# An antibody Fv against a Rhizobiaceae core-binding domain

The starting design is an antibody Fv whose heavy chain (HC) and light chain (LC) sit across a short loop and the neighbouring helices of its target, a core-binding (CB) domain-containing protein from Rhizobiaceae. All structures and outcomes here are computed predictions, untested by experiment.

Target sequence: MTLGELADRYRLELQDESVGVRKSWEEMFRYTFRHYSAETELNSFDLDALSDRMLSADMNPRIVEGYTKRWLDLLEWARST

Starting design: VH: QVQLQESGPGLVKPSETLSLTCTVSGFSVGDAHLHWVRQAPGKGLEWLGVIYPGGKINYNTPFTSRLTISVDTSKNQFSLKLSSVTAADTAVYYCARSSEYEGPHWGQGTLVTVSS VL: EIVLTQSPDFQSVTPKEKVTITCRASQSVRKYLHWYQQKPDQSPKLLIKHASQLISGIPSRFSGSGSGTDFTLTINSLEAEDAATYYCQQNYDTPRTFGQGTKLEIK

Residues are numbered sequentially along each chain, not by an antibody scheme, and binder residues are marked HC or LC.

LC H34, N91 and R96 surround D58 in the target's loop. HC H33, Y52, P53 and K56 cover a largely nonpolar patch that includes target Y31, A57, M59 and I63. Salt bridges join HC D31 to target R34, HC E100 to target R53, LC D93 to target R62, and LC R30 to target E65. This design is the first running best.

## LC N91S/Y92D

Problem: Is the binder predicted to bind the target better with LC N91S/Y92D?

Solution: No, worse. In the running best, LC N91 hydrogen-bonds to the side chain and backbone of target D58, and LC Y92 rests against target R62. The mutant docks differently: its serine bonds through the backbone to target S56 and A57, and its aspartate pairs with target R53. These contacts apparently fail to repay the lost ones.

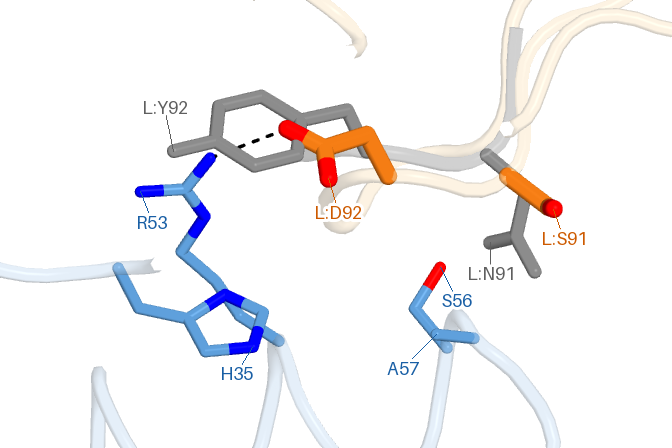
LC N91S/Y92D near target R53, S56 and A57, with the old binder laid onto the new pose, old side chains gray, new ones orange and target residues blue. Throughout, dashed lines are the polar contacts of just the one model drawn; the text counts only contacts that most of the models share.

## HC P53A/N58H

Problem: Would HC P53A/N58H be a step backward?

Solution: Yes, predicted binding worsens sharply. HC P53 lies against target Y31, while HC N58 only grazes target I63. The mutant has no reliable pose. Losing proline's ring may cost both packing and loop rigidity, though the histidine could also be responsible.

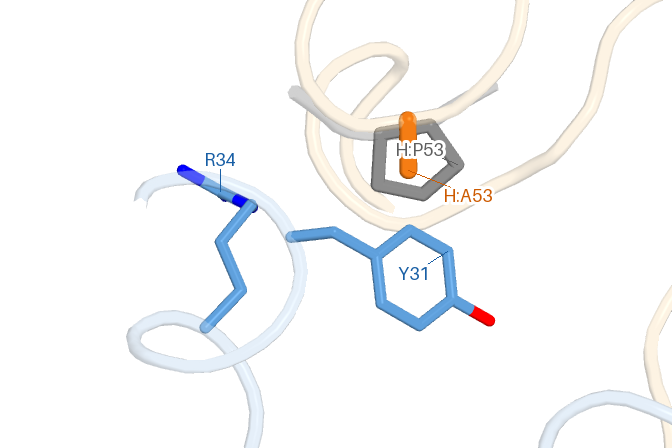
HC P53A overlaid on the earlier pose, beside target Y31 and R34.

## HC H33Q

Problem: In which direction does HC H33Q shift predicted affinity?

Solution: Steeply downward. HC H33 hydrogen-bonds to target Y31 and the backbone of target A57, and nestles against both and target M59. With glutamine, no convincing complex emerges. Glutamine can also form hydrogen bonds, so the compact ring's shape probably matters.

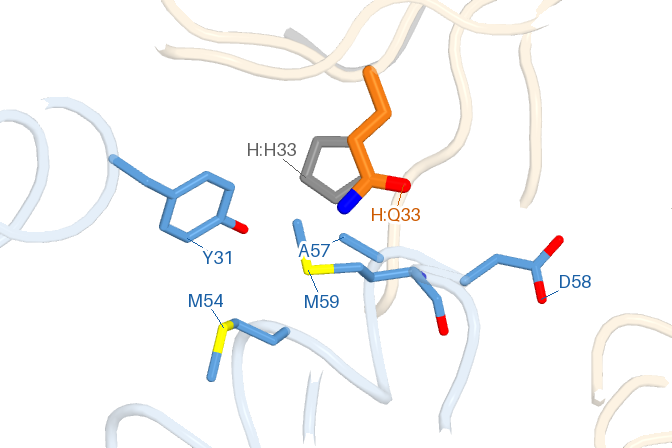
HC H33Q overlaid on the earlier pose, among target Y31, A57 and M59.

## HC H33Y / LC R96E

Problem: With HC H33Y / LC R96E, would the binder be expected to hold the target more firmly?

Solution: No, far less firmly. Besides the histidine, this design replaces LC R96, which forms a salt bridge with target D58 and bonds to its backbone. The new pose is uncertain. Glutamate could repel that aspartate, and tyrosine may be too large for the histidine's space.

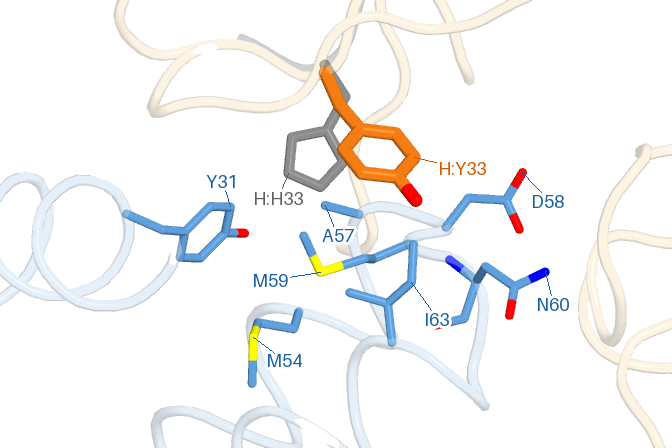
HC H33Y overlaid on the earlier pose, near target Y31, A57, D58 and M59.

## LC Y92I

Problem: Does LC Y92I make this a better or a worse binder?

Solution: Neither; predicted binding stays comparable. The tyrosine leans on target R62, whereas isoleucine only brushes target N60, P61 and R62. The aromatic contact seems dispensable here, but the mutation is not kept.

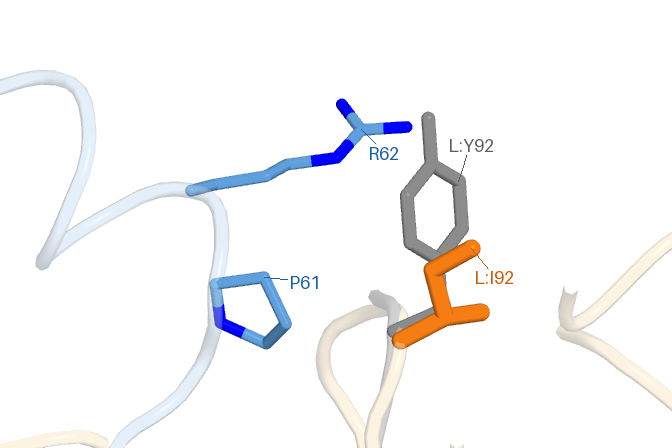
LC Y92I beside target P61 and R62.

## HC K56A

Problem: Does modelled binding improve with HC K56A?

Solution: No, it is much worse. HC K56 lies against target E27 and I63, and the alanine mutant cannot be placed with confidence. Lysine carries a long hydrocarbon stem, and a methyl group is probably too short to cover the same surface.

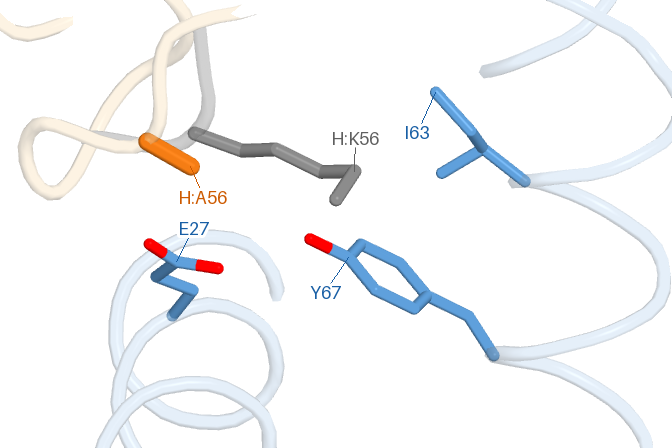
HC K56A overlaid on the earlier pose, near target E27, I63 and Y67.

## HC S98V

Problem: Would HC S98V set the binder back?

Solution: No, it is a predicted step forward. Serine's hydrogen bond to the backbone of target A57 gives way to valine packing against that residue. Nonpolar contact plausibly suits this alanine better than a hydroxyl that must shed water to bond. HC S98V is carried forward in the new running best.

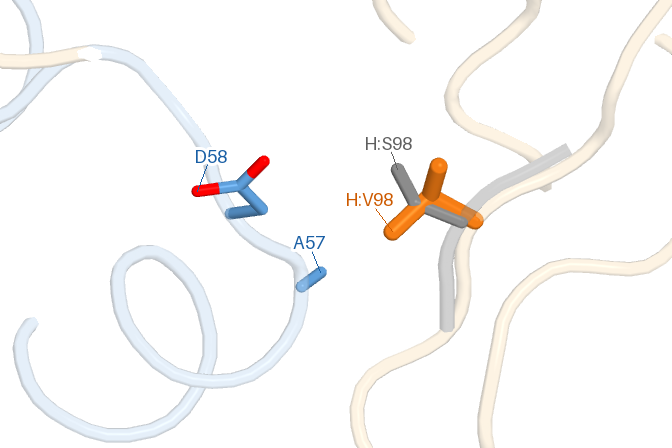
HC S98V beside target A57 and D58.

## HC G54D/S99Y

Problem: Which way is affinity expected to move with HC G54D/S99Y?

Solution: Far downward. The backbone of HC G54 bonds to target R30, and HC S99 skims target S56 and A57. No dependable pose remains. The loop may need glycine's backbone freedom, or the tyrosine may crowd the interface; the two effects cannot be separated.

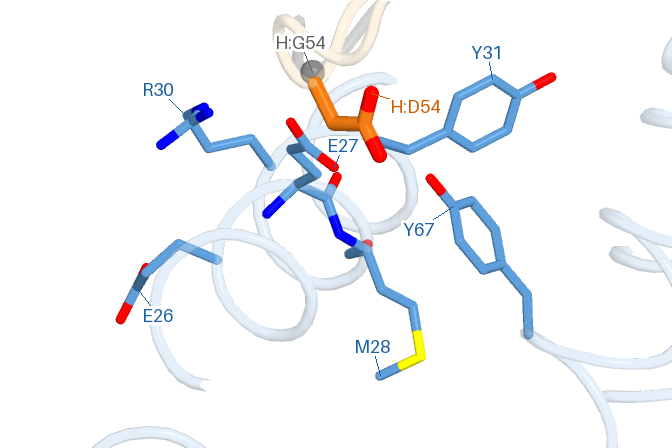
HC G54D overlaid on the earlier pose, near target E27, R30 and Y31.

## HC Y101D

Problem: If the binder carried HC Y101D, would its predicted hold be firmer?

Solution: No, about as firm as before. HC Y101 hydrogen-bonds to target R53, while aspartate finds no lasting contact despite its complementary charge. That bond appears to contribute little, and the running best stands.

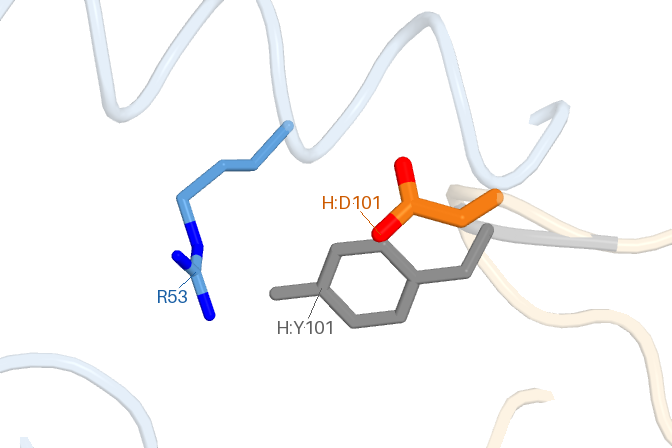
HC Y101D with target R53.

## HC N58S / LC Y92I

Problem: Is the binder better or worse with HC N58S / LC Y92I?

Solution: Much worse, by prediction. HC N58 grazes target I63, and the serine instead bonds to target N60. However, LC N91 loses the bond to target N60 that it makes in the running best. LC Y92's packing and backbone bond with target R62 also give way to glancing contacts with target L55 and P61. LC Y92I alone is neutral in the starting design, so suspicion falls on the serine or the combination.

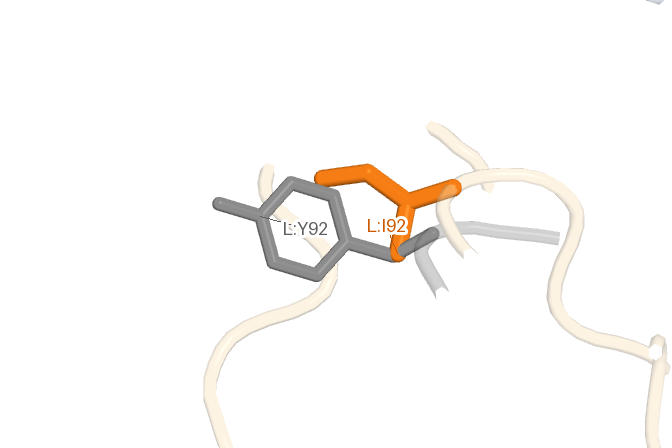
LC Y92I with the old binder laid onto the new pose and no target residue close enough to draw.

## LC Y92I/T94P

Problem: Is the binder expected to bind better with LC Y92I/T94P?

Solution: No, about the same. LC I92 makes a backbone bond to target N60 in place of the tyrosine's contacts with target R62. Proline settles against target N60, which threonine hardly reaches, and LC D93 gains packing with target R62. Gains and losses seem to cancel, and neither mutation is kept.

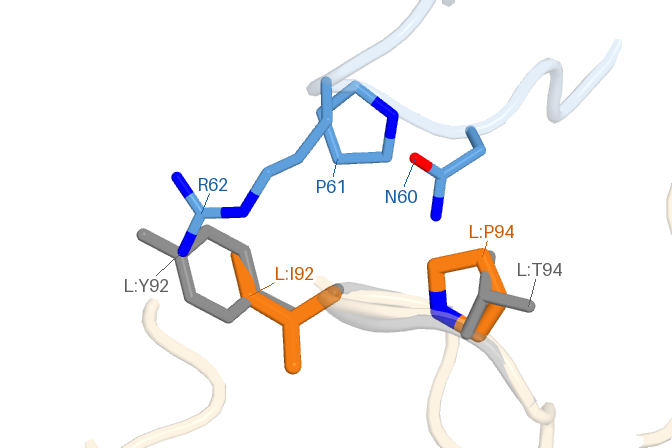
LC Y92I/T94P beside target N60, P61 and R62.

## HC S28E/E100Q

Problem: Would HC S28E/E100Q be a step backward?

Solution: Yes, computed binding worsens greatly. HC S28 only brushes target R34, but HC E100 lies along target R53, S56 and A57 and forms a salt bridge with the arginine. The mutant's placement is unresolved. Glutamine keeps the shape without the charge, making the lost bridge a plausible cause, though it is not tested alone.

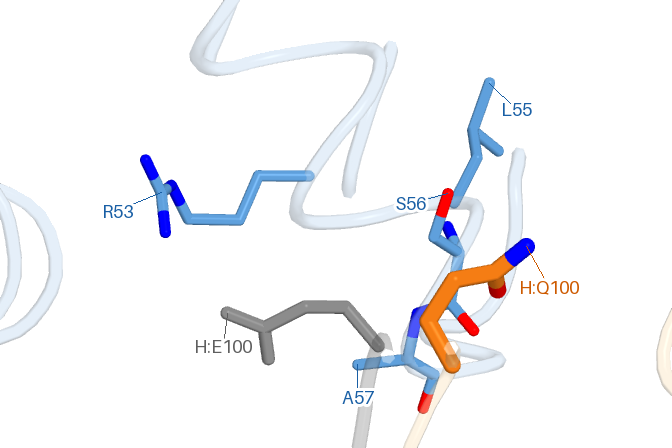
HC E100Q overlaid on the earlier pose, near target R53, S56 and A57.

## HC G54E/G55K

Problem: In which direction does HC G54E/G55K move predicted affinity?

Solution: Sharply downward. HC G54 bonds through its backbone to target R30, and HC G55 lightly touches target E27. With long, charged replacements, no trustworthy pose appears. Both designs that replace HC G54 fare badly, suggesting little tolerance for an acidic side chain there, although each carries a second mutation.

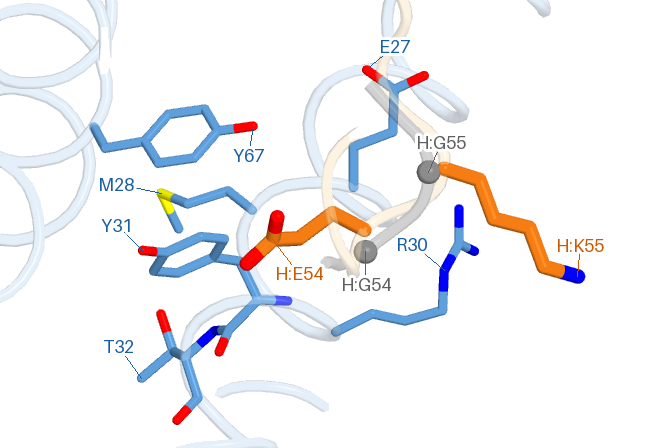
HC G54E/G55K overlaid on the earlier pose, near target E27, R30 and Y31.

## LC R30S

Problem: With LC R30S, would the modelled grip be firmer?

Solution: No, far weaker. The mutant has no well-defined pose. Although LC R30 pairs with target E65 in the starting design, it has no consistent target contact in the running best, so the contacts do not explain this result.

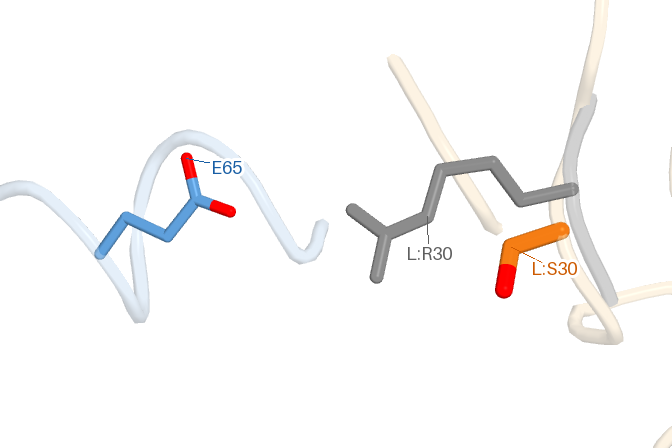
LC R30S overlaid on the earlier pose, with target E65.

## LC N91F/D93N

Problem: Does LC N91F/D93N give a better or a worse binder?

Solution: A much worse one is predicted. LC N91 hydrogen-bonds to target D58 and N60, and LC D93 pairs with target R62. The mutant cannot be docked reliably. Phenylalanine brings bulk without hydrogen-bonding groups, and asparagine removes the charge; either could be the cause.

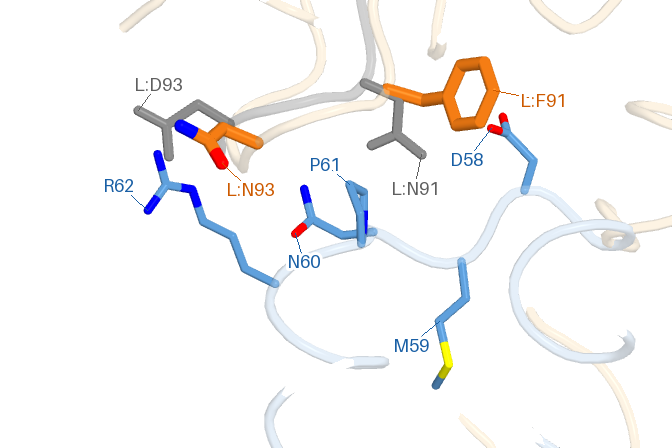
LC N91F/D93N overlaid on the earlier pose, near target D58, N60 and R62.

## HC D31N/Y52R

Problem: Does HC D31N/Y52R improve predicted binding?

Solution: No, it is far worse. HC D31 pairs with target R34, while HC Y52 covers target M59 and I63 and bonds to the backbone of target N60. The new arrangement is uncertain. Together the mutations remove a salt bridge and put a charge over nonpolar residues, and both changes may hurt.

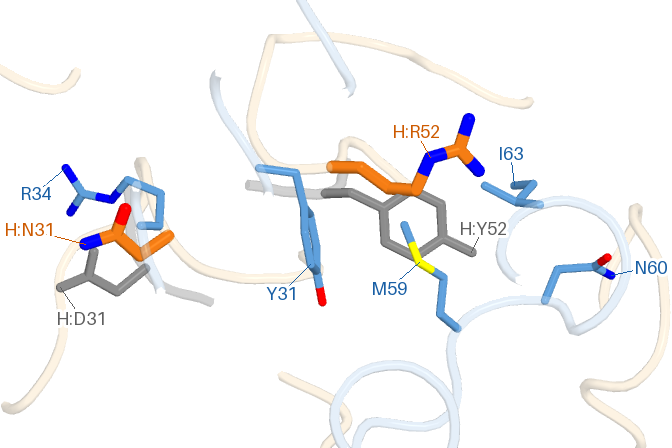
HC D31N/Y52R overlaid on the earlier pose, near target R34, M59, N60 and I63.

## LC N91D

Problem: Would LC N91D set the binder back?

Solution: Yes, expected binding drops severely. The amide of LC N91 sits in a hydrogen-bond network with target D58 and N60, and no credible pose is found without it. Aspartate is nearly the same size, so the likely trouble is a lost hydrogen-bond donor and a negative charge beside target D58.

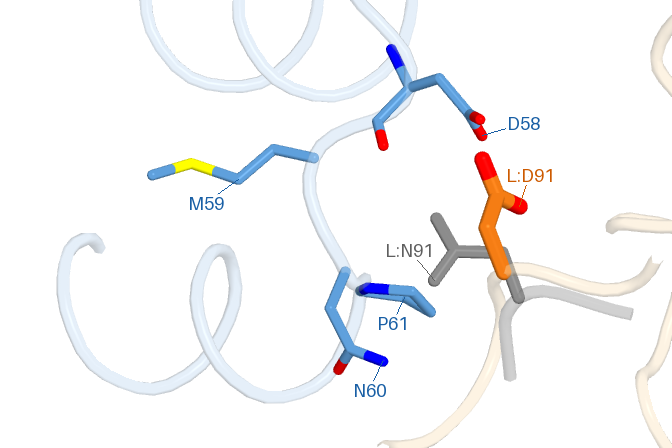
LC N91D overlaid on the earlier pose, beside target D58, M59 and N60.

## HC A32G/K56L

Problem: Which way does HC A32G/K56L shift predicted affinity?

Solution: Upward. Neither alanine nor glycine at HC position 32 makes steady contact with the target. Leucine rests against target E27 and I63, as lysine does. Taken with HC K56A, this suggests that the position needs hydrocarbon bulk more than charge. The glycine could also help by altering its loop, so neither mutation gets sole credit. Both are kept.

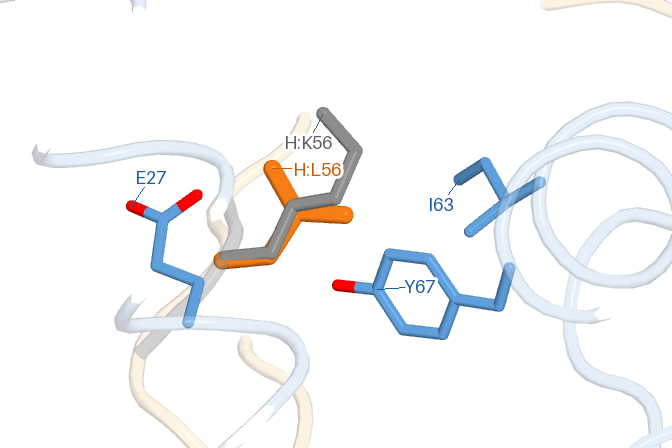
HC K56L beside target E27, I63 and Y67.

## HC A32G/K56L/S98V

The best design overall carries HC A32G/K56L/S98V with an unchanged LC. It is predicted to bind far better than the starting design, with a confidently modelled interface.

Final design: VH: QVQLQESGPGLVKPSETLSLTCTVSGFSVGDGHLHWVRQAPGKGLEWLGVIYPGGLINYNTPFTSRLTISVDTSKNQFSLKLSSVTAADTAVYYCARVSEYEGPHWGQGTLVTVSS VL: EIVLTQSPDFQSVTPKEKVTITCRASQSVRKYLHWYQQKPDQSPKLLIKHASQLISGIPSRFSGSGSGTDFTLTINSLEAEDAATYYCQQNYDTPRTFGQGTKLEIK

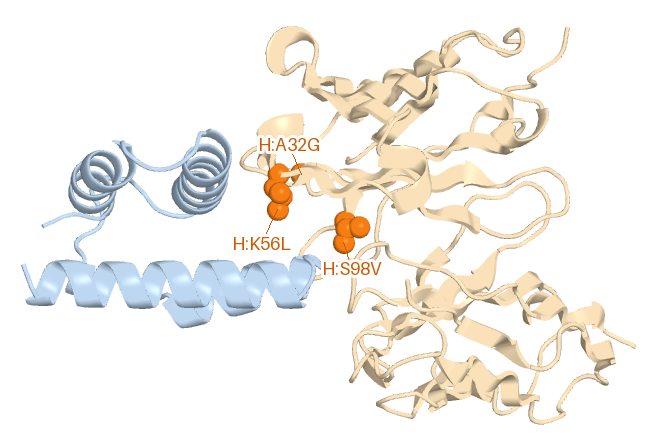
The whole final complex, with the target pale blue, the binder pale orange and side chains that differ from the start as orange spheres.

## What this target wants from a binder

At the target's loop, the predictions favor hydrogen-bond donors and positive charge around D58, supplied by LC H34, N91 and R96. Over target Y31, A57, M59 and I63, they favor fitted rings at HC H33, Y52 and P53, a small nonpolar valine at HC 98, and a side chain with leucine's reach at HC 56. The best design also keeps the acids HC D31, HC E100 and LC D93 opposite target R34, R53 and R62, although the evidence for each comes from paired mutations.

The predictions argue against an acid at LC 91, glutamine at HC 33, alanine at HC 56 and, for unclear reasons, serine at LC 30. Paired mutations also caution against replacing HC G54 with an acid or reversing the charge of LC R96. HC Y101 and LC Y92 tolerate some substitution, the latter depending on accompanying mutations, but neither offers a predicted gain in these designs.